# Side-chain recognition in a minibinder for a DUF3081 domain-containing protein

The target was a DUF3081 domain-containing protein from *Endozoicomonas*.

Target sequence: MDHHVDIQKCLVAFARILEKGERLEDSYLLDGITARSMDDGYTVTLSNRDCLLTIYFHNKFGLESTSQTTMDTFIKHLYQIAEQ

Starting binder sequence: DEEEEEDEERFKELAKELKSTKDKKLARRLMREIRKVFERMAENNSDDLDDFLLFIAILAKYYRIISR

Predicted starting complex, target first:
């Protein structure tokens, strides 16, 4: 069964973290998830201890994780944040 | 098309200026212009997540500026 990352929901989660999250030096933090905007103006990241999601222009993304389980947990968490 | 390219260029120019300013009044004015460009871009390409990504990225920078 193919997995799809819903990038729109991830961007909504990003916006929620900007709104409700704690401001750090170069990032925003909510519920253990760190949101960063890169200096190029069109690359953003969402990460936790185990996973890094990088969203690029033209609907491209990179997702790195320590395991399939940590990936699935991370993505589910992002969707939950987007739905709040 | 030609209007879409103009909006993307204008967005880039405004974002660059916002990134380099320390003046909160100028930042608020720039953000207002950026929102107008974003709304026009989103109207023309409502299914294009690139517009949303660009807006989110600059919004993050804006919040850092006005809170300092």

All structures and binding effects described here were computed, and none were measured.

## 1. A57I

Once A57I was introduced, the predicted interaction between binder and target strengthened. The alanine, in the binder's third helix, had only grazed target S37, G41, Y42 and V44. Isoleucine settled against the loop residues G41 and Y42 and the strand residue V44. Its larger, branched side chain probably filled space that a methyl group had left open. Binder L53 lost its contact with target Y42, and binder A60 lost a backbone hydrogen bond to target Y28, but these costs were apparently outweighed. The mutation was carried forward.

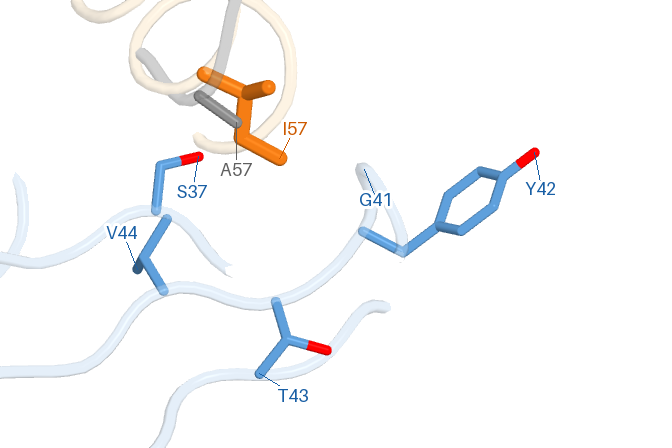
A57I beside target S37, G41, Y42, T43 and V44, with the old side chain in gray, the new one in orange and the target's residues in blue. In every panel, a dashed line is a polar contact in that particular model; the text counts only contacts that most of the models share.

## 2. I56F

The binder with I56F was expected to bind far less avidly than the best design so far. Both side chains lay against L11, F14 and A15 on a target helix, so the ring found no new partner. Nearby, binder F52 lost its contacts with target L11 and V12, although binder L54 gained one with target Y42. A rigid aromatic ring may have been too bulky for this site, disturbing the residue one turn away. Isoleucine was retained.

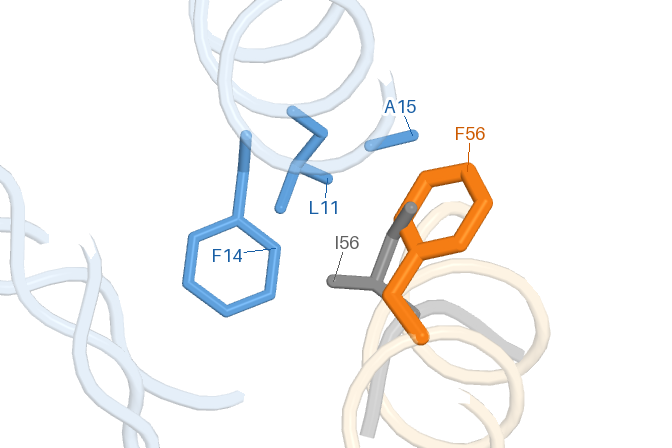
I56F beside target L11, F14 and A15.

## 3. E39S+I58L

The E39S+I58L mutations boosted predicted affinity for the target. Neither position 39, in the binder's second helix, nor position 58, in its third, made a lasting contact with the target before or after, so the contacts did not explain the gain. Leucine generally suits a helix better than isoleucine does, and an effect on the binder's own fold was possible, but neither mutation was tested alone. Both were kept.

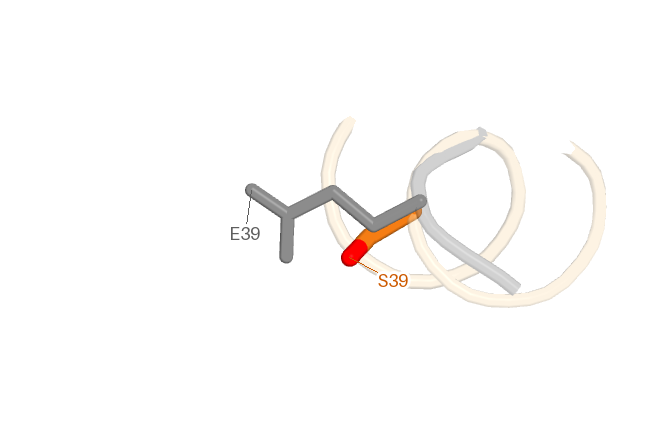
E39S in the binder, with no target residue near enough to be drawn.

## 4. F52L

With F52L, predicted binding stayed about where it was. The phenylalanine, in the binder's third helix, had rested against Q8, L11 and V12 of the target helix. Leucine still reached Q8 and L11 but no longer met V12. This suggested that a medium-sized nonpolar side chain was enough here and that the ring's extra reach added little. The mutation was not adopted from this variant.

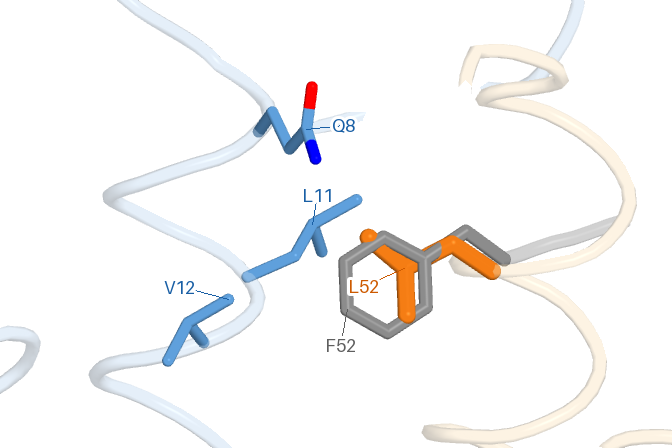
F52L beside target Q8, L11 and V12.

## 5. L59M

Following L59M, the modelled complex showed essentially unchanged binding. Methionine took over the leucine's contact with target L18, while binder R64 lost a contact with target R23. The two side chains are similar in size and both nonpolar, which probably let either one cover this part of the target helix. The best design so far kept its leucine.

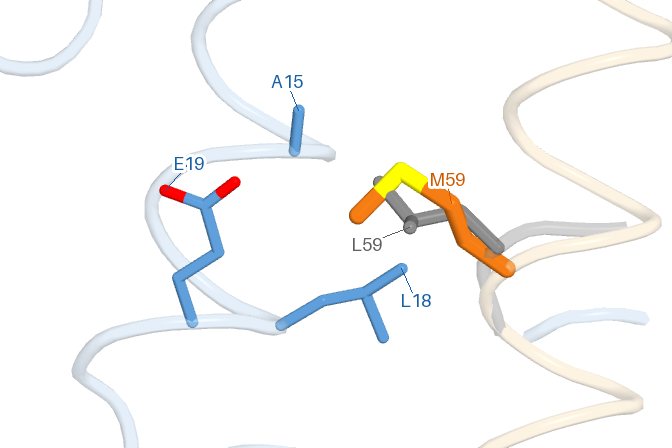
L59M beside target A15, L18 and E19.

## 6. R68Q

Once R68Q was introduced, the computed interaction with the target grew stronger. The arginine at the binder's C-terminus had lain at the margin of contact with R23, in a target loop. Glutamine made no persistent contact, and binder R64 also lost its contacts with target R23 and D26. The gain therefore did not come from any evident new contact. One plausible explanation was that removing a positive charge relieved repulsion from the target's arginine. R68Q joined the best design so far.

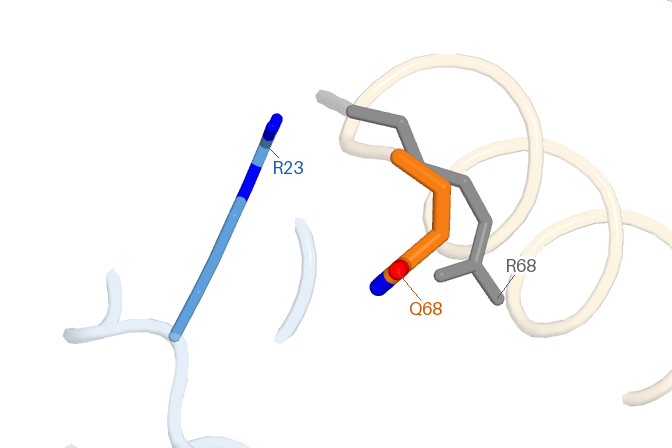
R68Q near target R23.

## 7. S67A

The binder with S67A was predicted to hold the target less avidly than the best design so far. The serine, at the end of the third helix, had only brushed target R23, whereas alanine made closer contact with it. Alanine, however, has no hydroxyl, and in the starting design the serine had formed a hydrogen bond to R23. Losing that polar option probably cost more than the nonpolar contact returned. Serine stayed.

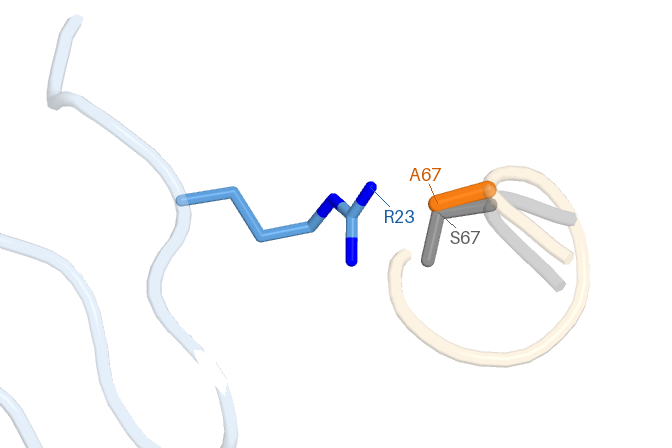
S67A beside target R23.

## 8. D50I+F52N

The D50I+F52N mutations severely compromised predicted affinity. Binder D50, in the third helix, had lain against target F57 and formed hydrogen bonds to both the backbone and the side chain of H58, in the adjoining loop. Binder F52 had covered target Q8, L11 and V12.

The variant could not be placed reliably on the target, so its new contacts were unknown. Isoleucine cannot make the aspartate's side-chain hydrogen bonds, and asparagine is a poor match for leucine and valine. Either mismatch could have contributed, and both mutations were discarded.

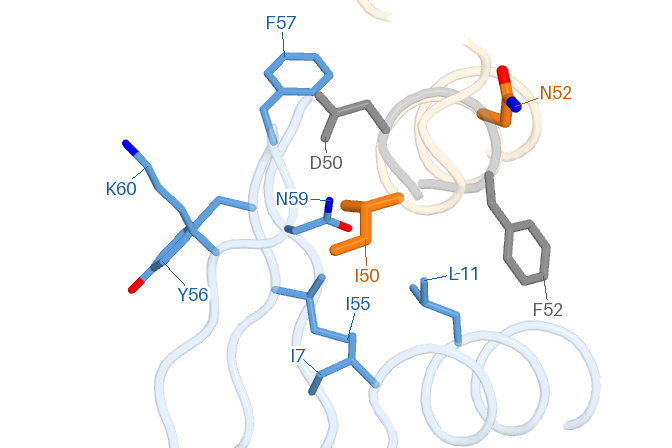
D50I+F52N, with target residues including I7, L11, I55, Y56, F57 and N59.

## 9. D50F

With D50F, predicted binding fell sharply. The binder adopted a different pose, in which the phenylalanine lay against target L11, V44, I55, Y56 and F57, the patch that binder L53 had occupied. The hydrogen bonds from position 50 to target H58 were gone.

This single mutation isolated the importance of the aspartate. Hydrogen bonds are directional, and these probably fixed the position of the helix in a way that nonpolar contact could not. Although the ring found a hydrophobic surface, the complex as a whole fared much worse, and D50 was retained.

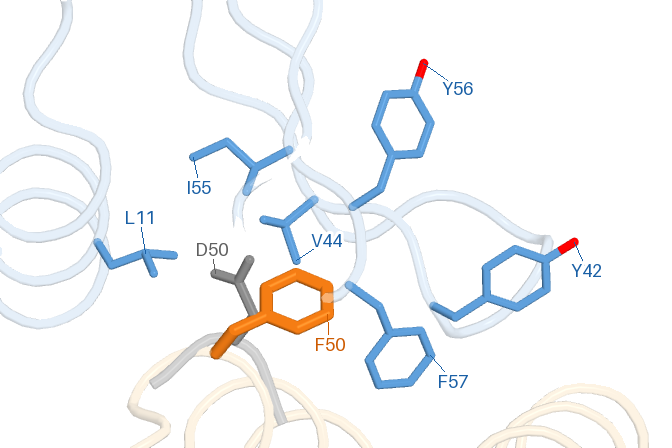
D50F with target L11, Y42, V44, I55, Y56 and F57, the earlier binder being superimposed on the new pose.

## 10. F52L+I56V+L59M+R64S

Following F52L+I56V+L59M+R64S, the complex showed improved binding in the prediction. All of these mutations lay in the binder's third helix. L52 kept contact with target Q8 and L11 but gave up V12, and V56 kept target F14 and A15 but gave up L11. M59 extended beyond target L18 to A15 and E19. S64 lost the arginine's hydrogen bond to the backbone of target E25 and only skirted target R23 and Y28.

F52L and L59M had each been neutral alone in earlier backgrounds, so the gain could have come from I56V, from R64S or from the combination. Smaller side chains may have let the helices fit together more comfortably, which would agree with the poor result for phenylalanine at position 56. The whole set was carried forward.

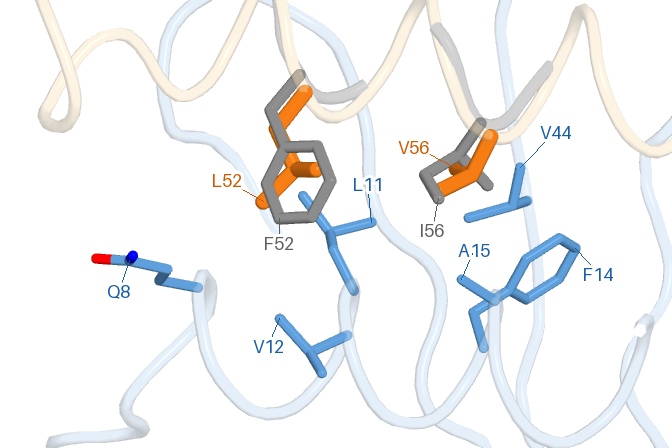
I56V and F52L beside target Q8, L11, V12, F14, A15 and V44.

## 11. D50L+L53T+I57V+Y63V

Once D50L+L53T+I57V+Y63V was introduced, the predicted interaction weakened greatly. No dependable bound arrangement emerged, leaving only the former contacts as a guide. Binder D50 had hydrogen-bonded to target H58, and binder L53 had sat among target L11, V44, I55, Y56 and F57. Binder I57 had covered target G41, Y42, V44 and F57, while binder Y63 had met target L18 and Y28.

The variant removed the aspartate and shortened the other side chains at the same time. Given the result for D50F, losing the aspartate might have been enough, so little could be concluded about the rest. None was kept.

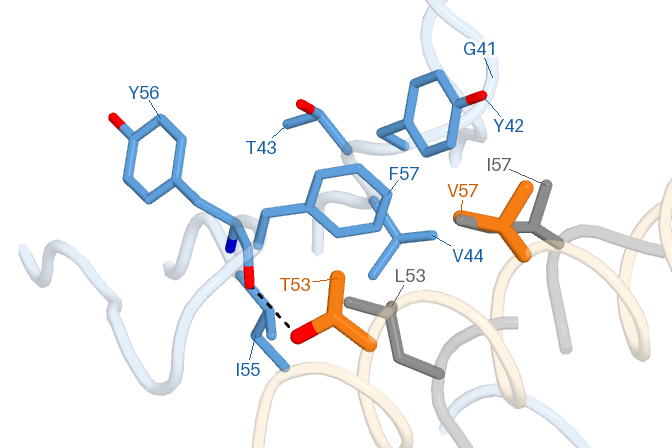
L53T and I57V, with target residues including G41, Y42, V44, I55, Y56 and F57.

## 12. K19L+Y63K

The binder with K19L+Y63K was expected to bind about as avidly as the best design so far. K19, in the binder's first helix, had donated a hydrogen bond to the backbone of target G41, and leucine made no lasting contact in its place. At position 63, lysine preserved the tyrosine's contacts with target L18 and Y28 and added a hydrogen bond to the L18 backbone.

Lysine's long hydrocarbon stem can partly stand in for a ring while its amino group reaches a carbonyl. A loss at one site may have offset a gain at the other, or both may have mattered little. The pair was not adopted.

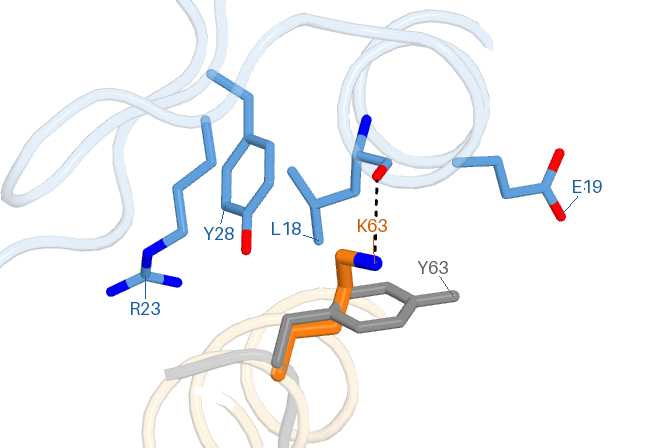
Y63K beside target L18, E19, R23 and Y28.

## 13. D50Y+V56I

The D50Y+V56I mutations greatly reduced predicted affinity, and the binder's position on the target became uncertain. V56 had rested against target F14 and A15, but isoleucine had served at that position in earlier designs. The likelier cause was therefore the replacement of D50, whose compact carboxylate had engaged target H58. Tyrosine can form hydrogen bonds too, but its hydroxyl is uncharged and lies much farther from the backbone. Both mutations were dropped.

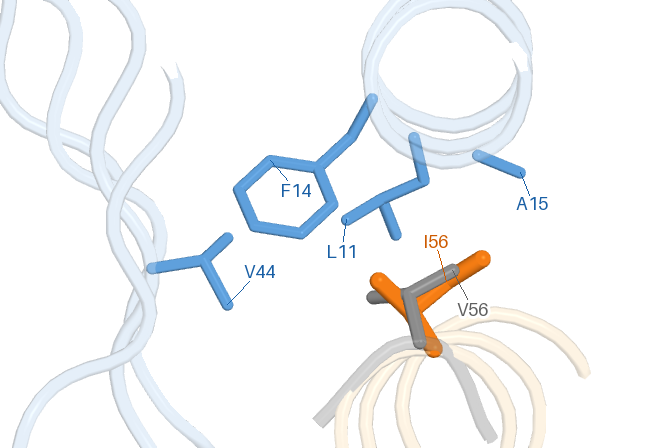
V56I, with target L11, F14, A15 and V44.

## 14. R35I+L53V

With R35I+L53V, predicted binding dropped steeply, and no trustworthy model of the complex was obtained. R35, in the binder's second helix, had made only marginal contact with target E19. Binder L53, by contrast, had bridged L11 on the target helix and the strand residues V44, I55, Y56 and F57.

Valine is shorter than leucine and branches next to the backbone, so it may have failed to fill this site. That made L53V the stronger suspect, although R35I could have removed a favorable charge or disturbed the binder's fold. Neither was carried forward.

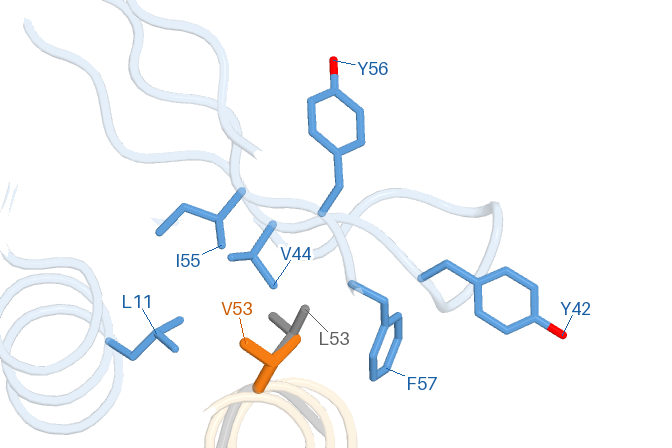
L53V with target L11, Y42, V44, I55, Y56 and F57, the variant being superimposed on the earlier design's pose.

## 15. L52F+L53D+V56I+Y63H

Following L52F+L53D+V56I+Y63H, the complex showed greatly impaired predicted binding, with no well-defined placement of the binder. L52F and V56I restored residues that earlier designs had accommodated against the target helix. Y63H put a smaller, more polar ring where tyrosine had met target L18 and Y28, though the lysine variant suggested some tolerance there.

L53D was the most probable source of the loss. Burying a carboxylate among target L11, V44, I55, Y56 and F57 would strip it of water with little compensation. The variant did not isolate this effect, and the whole set was discarded.

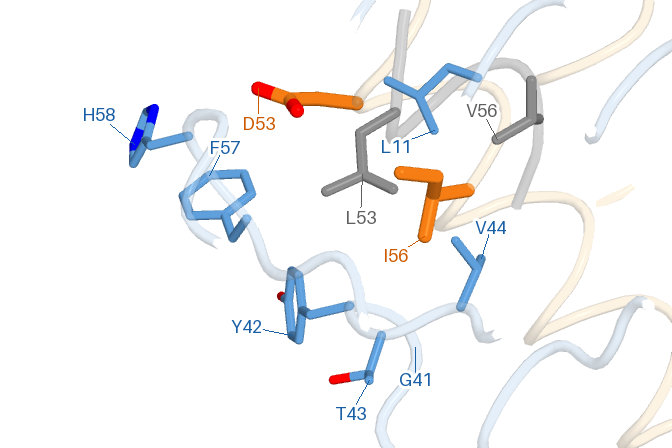
L53D and V56I, with target residues including L11, G41, Y42, V44, F57 and H58.

## 16. L49N

Once L49N was introduced, the predicted interaction persisted much as before. Like the leucine, the asparagine lay against target I7 and Q8, and it also formed a hydrogen bond to N59 in a target loop. That bond may have merely made up for reduced hydrophobic contact, as can happen at the edge of an interface, where water competes for polar groups. Leucine was retained.

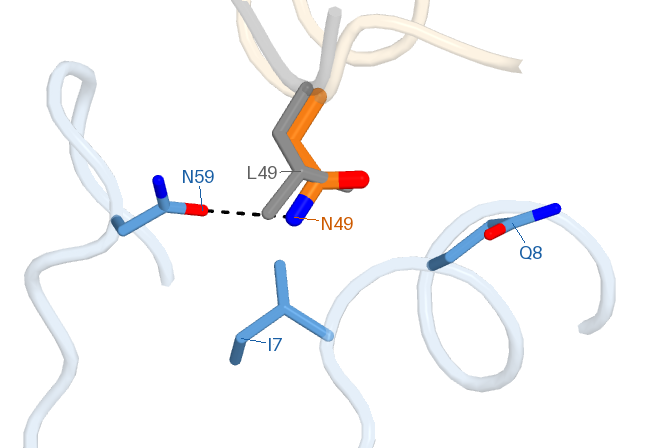
L49N beside target I7, Q8 and N59.

## The final design

The best design overall was variant 10, which carried E39S+F52L+I56V+A57I+I58L+L59M+R64S+R68Q relative to the starting binder. It was predicted to bind far better than the starting design, and its interface was modelled with confidence.

Final binder sequence: DEEEEEDEERFKELAKELKSTKDKKLARRLMREIRKVFSRMAENNSDDLDDLLLFVILMAKYYSIISQ

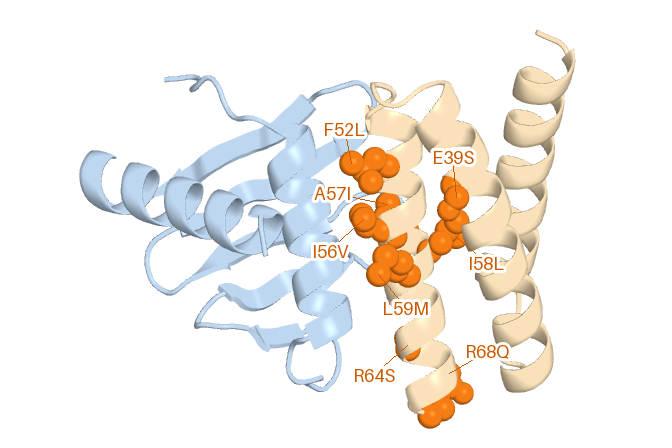
The whole final complex, with the target in pale blue, the binder in pale orange and the side chains that differ from the start as orange spheres.

## What the target asks of a binder

The predictions favored a helix, here the binder's third, with a polar anchor beside a closely fitted nonpolar face. The anchor was aspartate at binder position 50, hydrogen-bonded to target H58. Every variant with a hydrophobic or aromatic residue there fared far worse, although only phenylalanine was tested alone. Leucine was favored at position 53, between target L11 and the strands. Variants with threonine, valine or aspartate there all fared far worse, always in company with other mutations. At position 57, isoleucine was preferred to alanine for covering target G41, Y42 and V44.

Along the target helix, the predictions favored nonpolar side chains of moderate size: leucine or phenylalanine at binder position 52, valine or isoleucine at 56, and methionine or leucine at 59. Near target R23, they favored serine over alanine at position 67 and glutamine over arginine at 68. The periphery was more permissive, accepting asparagine at 49 and, alongside K19L, lysine at 63.

The changes to avoid, on these predictions, were trading the aspartate anchor for hydrophobic bulk, placing phenylalanine at 56, removing the hydroxyl at 67 and, probably, shortening or charging the side chain at 53.